User: The target is hydrogenase expression/formation protein from Alphaproteobacteria.

Target sequence: MTHPLVTRLTEEFGYPALTTEAEIAAFTEAPGTHVIFVPGDARRNLETPDVAVVLPELRQAFQGRFDCAVAADSIETGLRESTGVLKTPSLIFFRDGQVLGGIPKVRDWSDYVDRITQLLSQPLAAE

Starting minibinder: SDANLAQLSRILISRLEFYLPEDRQRVIRRARRALREAAGSRDPEVRRLVRELRQKVREAEAQ

This is the structural model for those sequences.
Amino acid sequence: MTHPLVTRLTEEFGYPALTTEAEIAAFTEAPGTHVIFVPGDARRNLETPDVAVVLPELRQAFQGRFDCAVAADSIETGLRESTGVLKTPSLIFFRDGQVLGGIPKVRDWSDYVDRITQLLSQPLAAE
Amino acid sequence: SDANLAQLSRILISRLEFYLPEDRQRVIRRARRALREAAGSRDPEVRRLVRELRQKVREAEAQ
Repeated sequence: MTHPLVTRLTEEFGYPALTTEAEIAAFTEAPGTHVIFVPGDARRNLETPDVAVVLPELRQAFQGRFDCAVAADSIETGLRESTGVLKTPSLIFFRDGQVLGGIPKVRDWSDYVDRITQLLSQPLAAE
Repeated sequence: SDANLAQLSRILISRLEFYLPEDRQRVIRRARRALREAAGSRDPEVRRLVRELRQKVREAEAQ
């Protein structure tokens, strides 16, 4: 069941809903830094709506230095397995198709700011 | 910290009308706890956040 606050992300803010591995690849391999919100099951995760409220505020606070998408149910298991970010709800940060890191669960505001600042400063690994 | 708890609570309660009815009291209770924990702070930023949060709680309770 999709919580209204999660639906607000896709309908009001226009964040894409990613439903396939190809859509994940297209989103995360584009230039820049990308965030995938993994809601989990909103009926089990009381914090899912809280993260859904916080995410647009974080994007505004960082002046759009990352874009955001929402993981559909069909791809959540694969994302957890491929990224190692196992807890939901979570925010998973990507650059050039590579995982920069994840922020599981709801966090205090300055914790979000500190973690995101660090993730945005992270150099890409040489391949 | 008290500033962090107050700021998060302010953000969440600002969208209270989008929460499912059964979740709204949880958000209000978090905000009230943040107010209690931050009430004695002398930090001007915390005091500002407390004022903003108190106003949001008052608005939520008036509905």

All structures and substitution effects here are computed predictions, not measurements.

What does L8F do in the binder's first helix?

Advisor: Predicted binding is much weaker. Leucine rests against target V106, whereas the phenylalanine candidate has no reliable placement. The ring may be too bulky there.

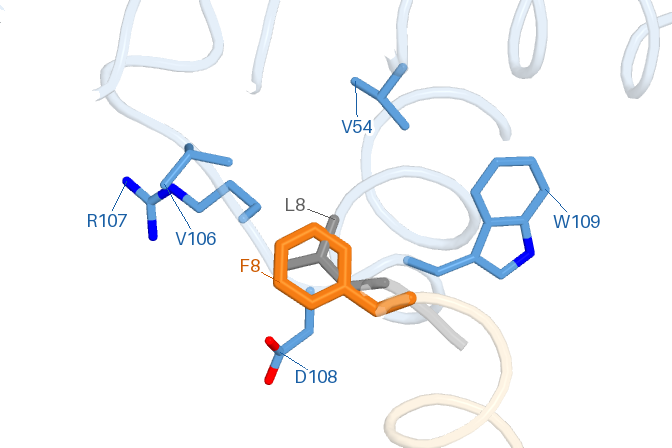
L8F near target V106 and W109, with the old side chain gray, the new one orange and target residues blue. Here and below, any dashes link polar atoms that lie close in one sampled model; some don't hold up in repeat predictions, and the text doesn't count them.

User: And L8K?

Advisor: It is also predicted to weaken binding greatly, leaving the pose uncertain. Charged lysine is probably a poor replacement for leucine against the target's nonpolar V106.

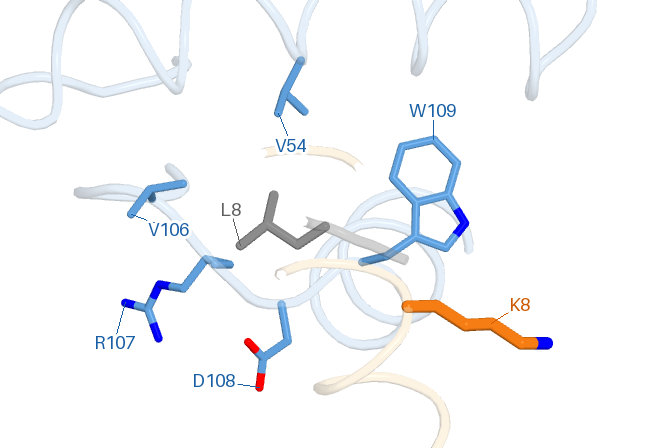
L8K overlaid on the earlier pose, near target V106 and D108.

User: What about L20A, in the loop after that helix?

Advisor: Predicted binding is weaker. Leucine lies against target H3 and P4, and alanine, apparently too short, makes no lasting contact.

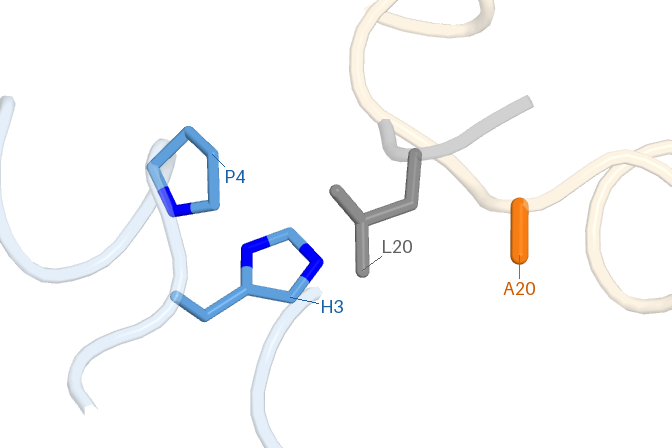
L20A beside target H3 and P4.

User: How does L20V fare?

Advisor: It is predicted to destabilize the complex. Valine only grazes target H3, and although binder I11 gains contacts with target V54 and E57, leucine's reach seems to matter more.

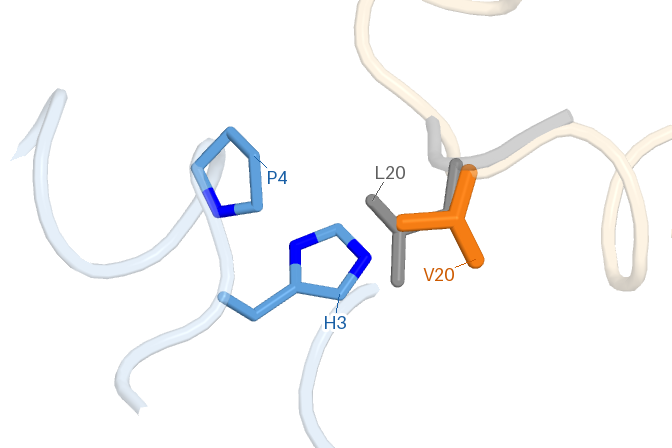
L20V beside target H3 and P4.

User: What if S1K, F18E and D23I come together?

Advisor: Predicted binding is far weaker, with no dependable pose. Originally, binder S1 has no steady contact, F18 meets target L5, and D23 brushes target H3, L46 and P49. Replacing a nonpolar ring with a charge could hurt, but the three effects cannot be separated.

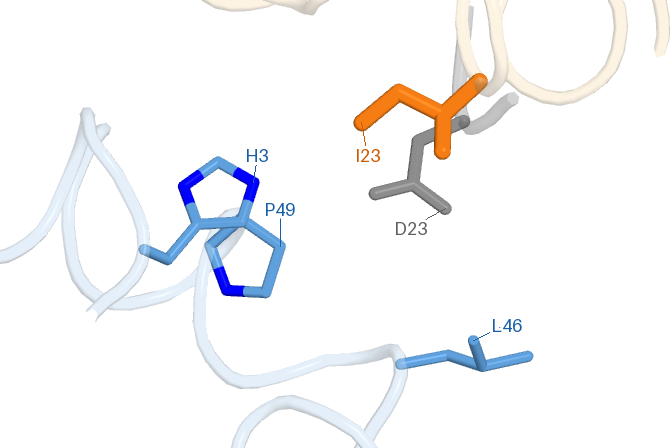
D23I overlaid on the earlier pose, near target H3, L46 and P49.

User: What does R26W do in the second helix?

Advisor: It is predicted to destabilize the complex severely. Arginine lies against target L46, hydrogen-bonds to its backbone and forms a salt bridge with target D50. Bulky, neutral tryptophan cannot supply that bridge, and the candidate has no clear placement.

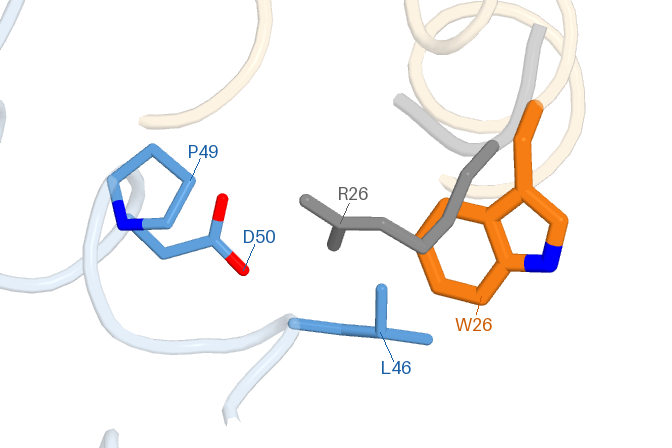
R26W overlaid on the earlier pose, near target L46, P49 and D50.

User: And R26L?

Advisor: Predicted binding is weaker. Leucine still touches target L46 but loses both polar interactions. Binder R30 takes over the bridge to target D50, while binder L8 loses target V106.

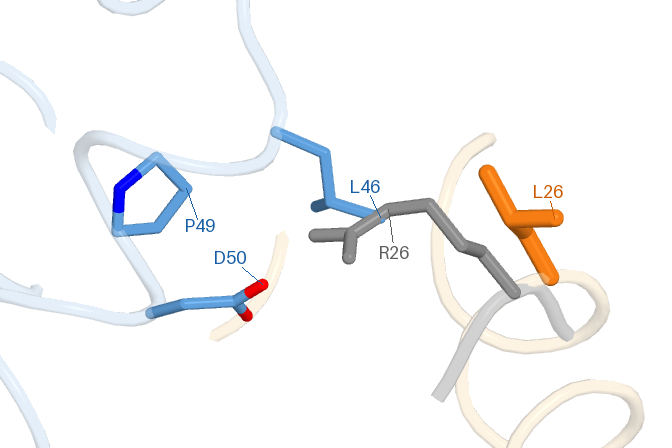
R26L near target L46, P49 and D50.

User: What about R26V?

Advisor: This too is predicted to weaken binding. The contacts change as with leucine, and binder Y19 and D23 also settle against target L46. All three replacements suggest that nonpolar contact cannot make up for arginine's polar interactions.

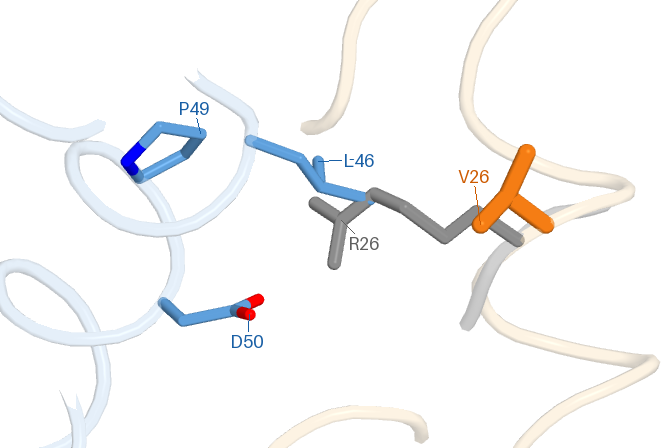
R26V near target L46, P49 and D50.

User: How does a candidate with L5E, Y19M and R54E do?

Advisor: Its predicted binding is much weaker and its pose unresolved. Binder L5 and R54 have no steady target contacts to lose, but loop residue Y19 nestles against target L5, P49 and V53 and hydrogen-bonds to D50. Losing its ring and hydroxyl is a plausible cause, though not an isolated one.

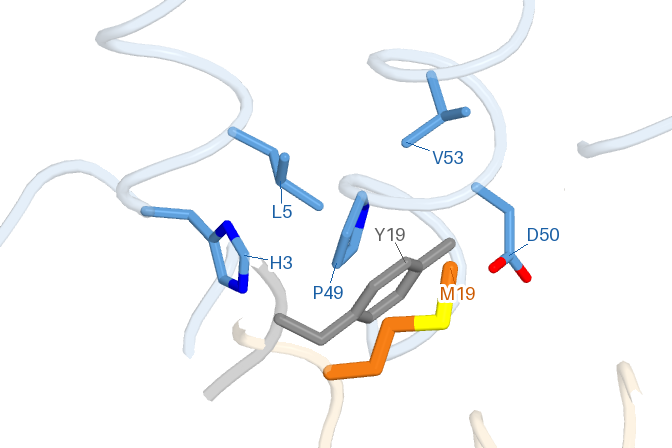
Y19M among target L5, P49, D50 and V53.

User: What about N4S, L8P and D23E?

Advisor: Together they are predicted to weaken binding. Binder N4 touches target D108 and hydrogen-bonds to S110, while serine merely brushes target W109. Proline trades target V106 for W109 and may strain the first helix. Glutamate gains a hydrogen bond to target H3, so opposing effects may be mixed here.

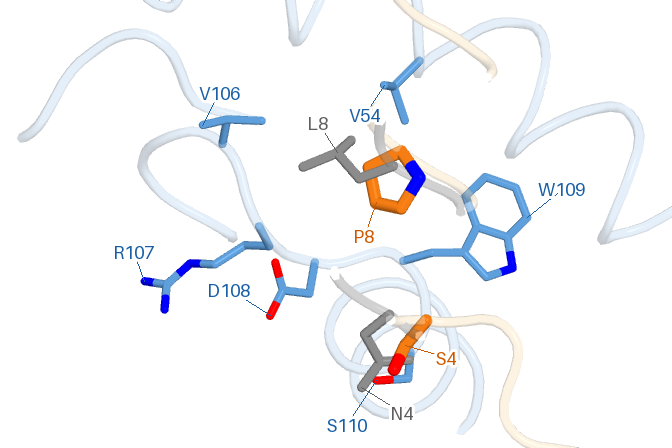
N4S and L8P near target V106, D108, W109 and S110.

User: What does L12H do?

Advisor: Predicted binding is far weaker, and no convincing pose emerges. This first-helix leucine sits against target D50 and V53, where a polar ring may fit poorly.

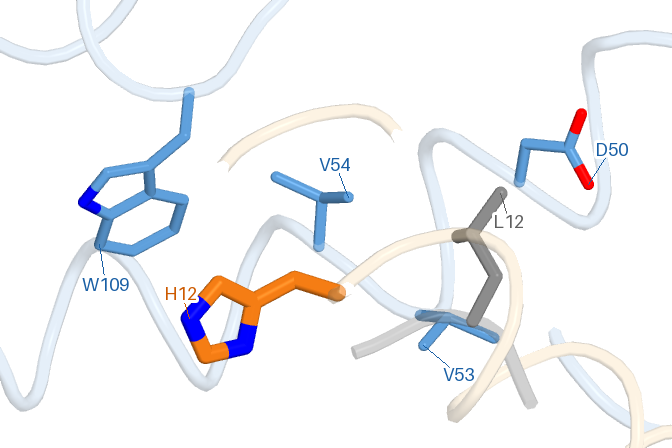
L12H overlaid on the earlier pose, near target D50 and V53.

User: And D23E alone?

Advisor: It is predicted to strengthen binding, so this candidate replaces the starting sequence as the working design. Aspartate, in the second helix, only skims the target. Glutamate keeps the charge and adds one carbon, apparently enough to rest against target H3 and hydrogen-bond to it.

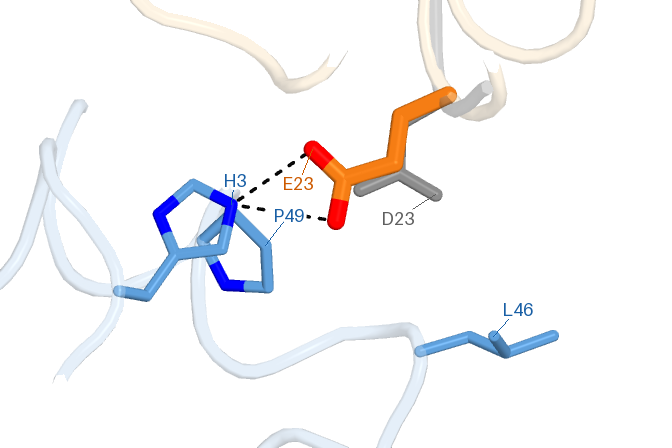
D23E near target H3, L46 and P49.

User: From there, what do L8Y, F18N and E23D do?

Advisor: They are predicted to destabilize the complex greatly, leaving no trustworthy pose. They put a ring where leucine meets target V106, remove the ring lying against target L5 and R8, and undo the extension toward target H3. Each could contribute.

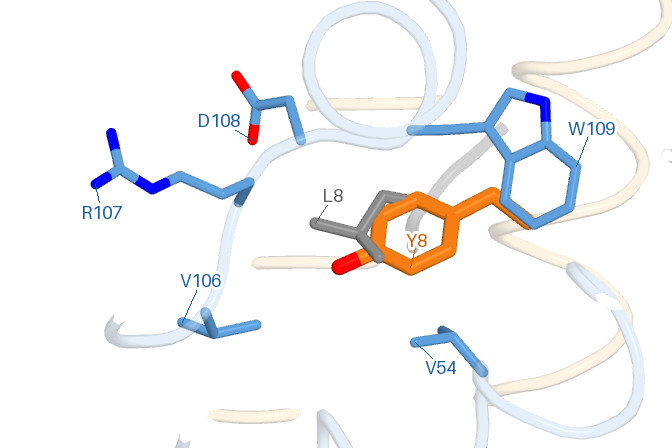
L8Y near target V106 and W109.

User: How about S14V, F18Y and R42K?

Advisor: Predicted binding is stronger, and all three enter the working design. On the first helix, valine reaches target V53, where serine has no steady contact. Tyrosine keeps target L5 and R8, adds P4 and hydrogen-bonds to E12. Binder position 42 has no steady contact either way.

The pose also shifts: binder R10 forms a salt bridge with target E57, and binder I11 leaves target W109 and gains D50. No single substitution can take the credit.

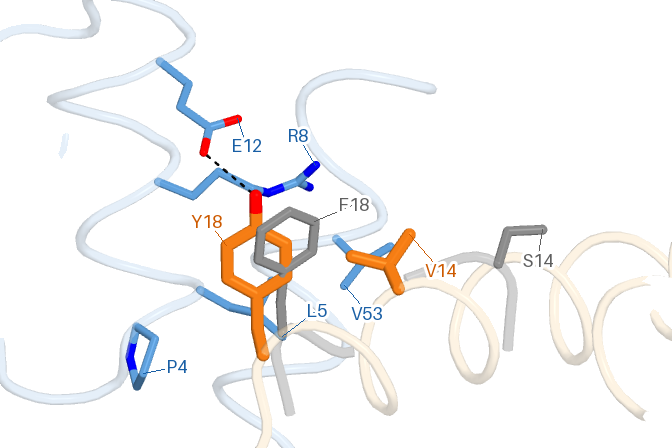
F18Y and S14V near target P4, L5, R8, E12 and V53.

User: What happens with V14G?

Advisor: It is predicted to weaken binding. The contact with target V53 disappears, the bridge to target E57 breaks, and binder I11 returns to target W109. This suggests that valine holds the shifted pose, though glycine may also loosen the helix.

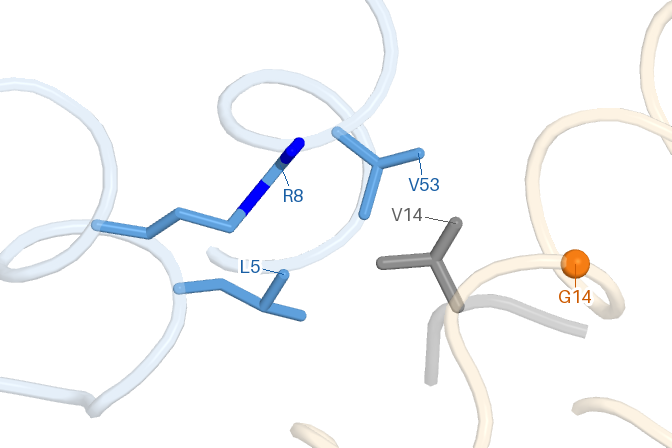
V14G near target L5, R8 and V53.

User: And Q7M, Y18E and L20I?

Advisor: Predicted binding is essentially unchanged, so the working design stays. Methionine keeps glutamine's contacts with target V54 and W109 and adds E57. Glutamate retains only target L5, and isoleucine only target P4. The contacts do not readily explain why those losses are tolerated.

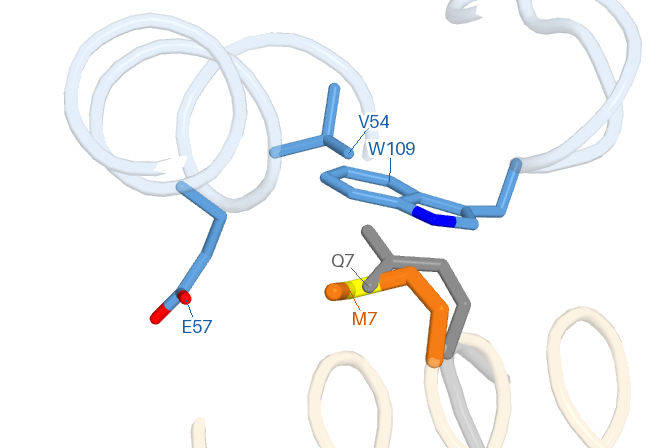
Q7M near target V54, E57 and W109.

User: What does I11E do?

Advisor: Predicted binding is weaker. Isoleucine lies against target D50, V53 and V54. Glutamate keeps the valines but loses D50, perhaps through charge repulsion. Binder R10 also loses its bridge to target E57, and binder N4 its hydrogen bond to the target's W109 backbone.

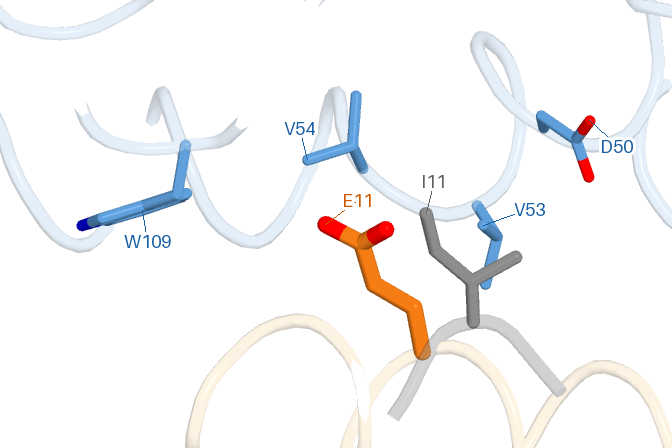
I11E near target D50, V53 and V54.

User: What about L8K on the current working design?

Advisor: Here it is predicted to stabilize the complex, and it is kept. In the shifted pose, binder L8 has no steady target contact, so there is probably little to lose. Lysine grazes target D108, and binder Q7 gains contact with that residue too. Opposite charges may help, although no salt bridge appears. The contrast with the earlier L8K candidate suggests that a substitution's value depends on the pose.

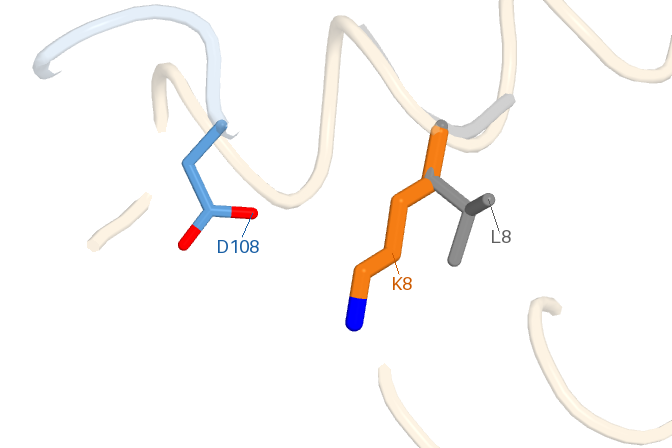
L8K beside target D108.

User: Which design is best overall, and what does this target want from a binder?

Advisor: The best carries L8K, S14V, F18Y, D23E and R42K, and its predicted binding is far stronger than the starting design's.

Final sequence: SDANLAQKSRILIVRLEYYLPEERQRVIRRARRALREAAGSKDPEVRRLVRELRQKVREAEAQ

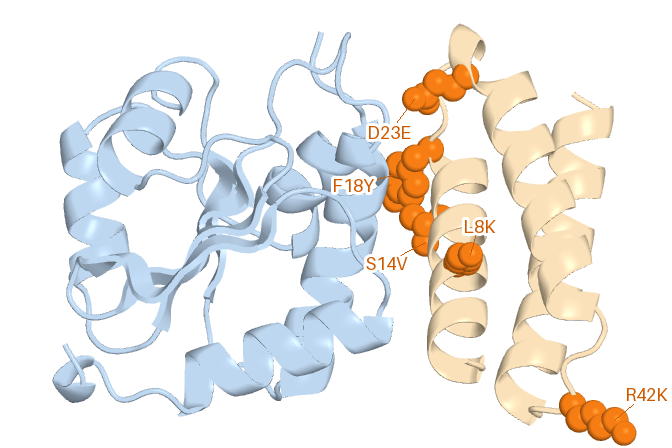
The final complex, with the target pale blue, the binder pale orange and side chains that differ from the start as orange spheres.

The predictions favor a nonpolar center on the first helix, with binder I11 and V14 covering target V54 and V53. At one end, the amides N4 and Q7 hydrogen-bond to the target's R107 to S110 stretch. At the other, aromatic Y18 lies against target P4, L5 and R8 and hydrogen-bonds to E12. Nearby, binder position 20 favors leucine's reach toward target H3 and P4, and position 23 a glutamate long enough to bond to H3.

Arginines pair with the target's acids: binder R10 with E57, and binder R15 and R30 with D50. Lysine at binder position 8 is favored only in the shifted pose.

The predictions disfavor an acid at binder position 11, glycine at 14 and small side chains at 20. In the starting pose, they also argue against phenylalanine or lysine at 8, histidine at 12 and nonpolar replacements for R26.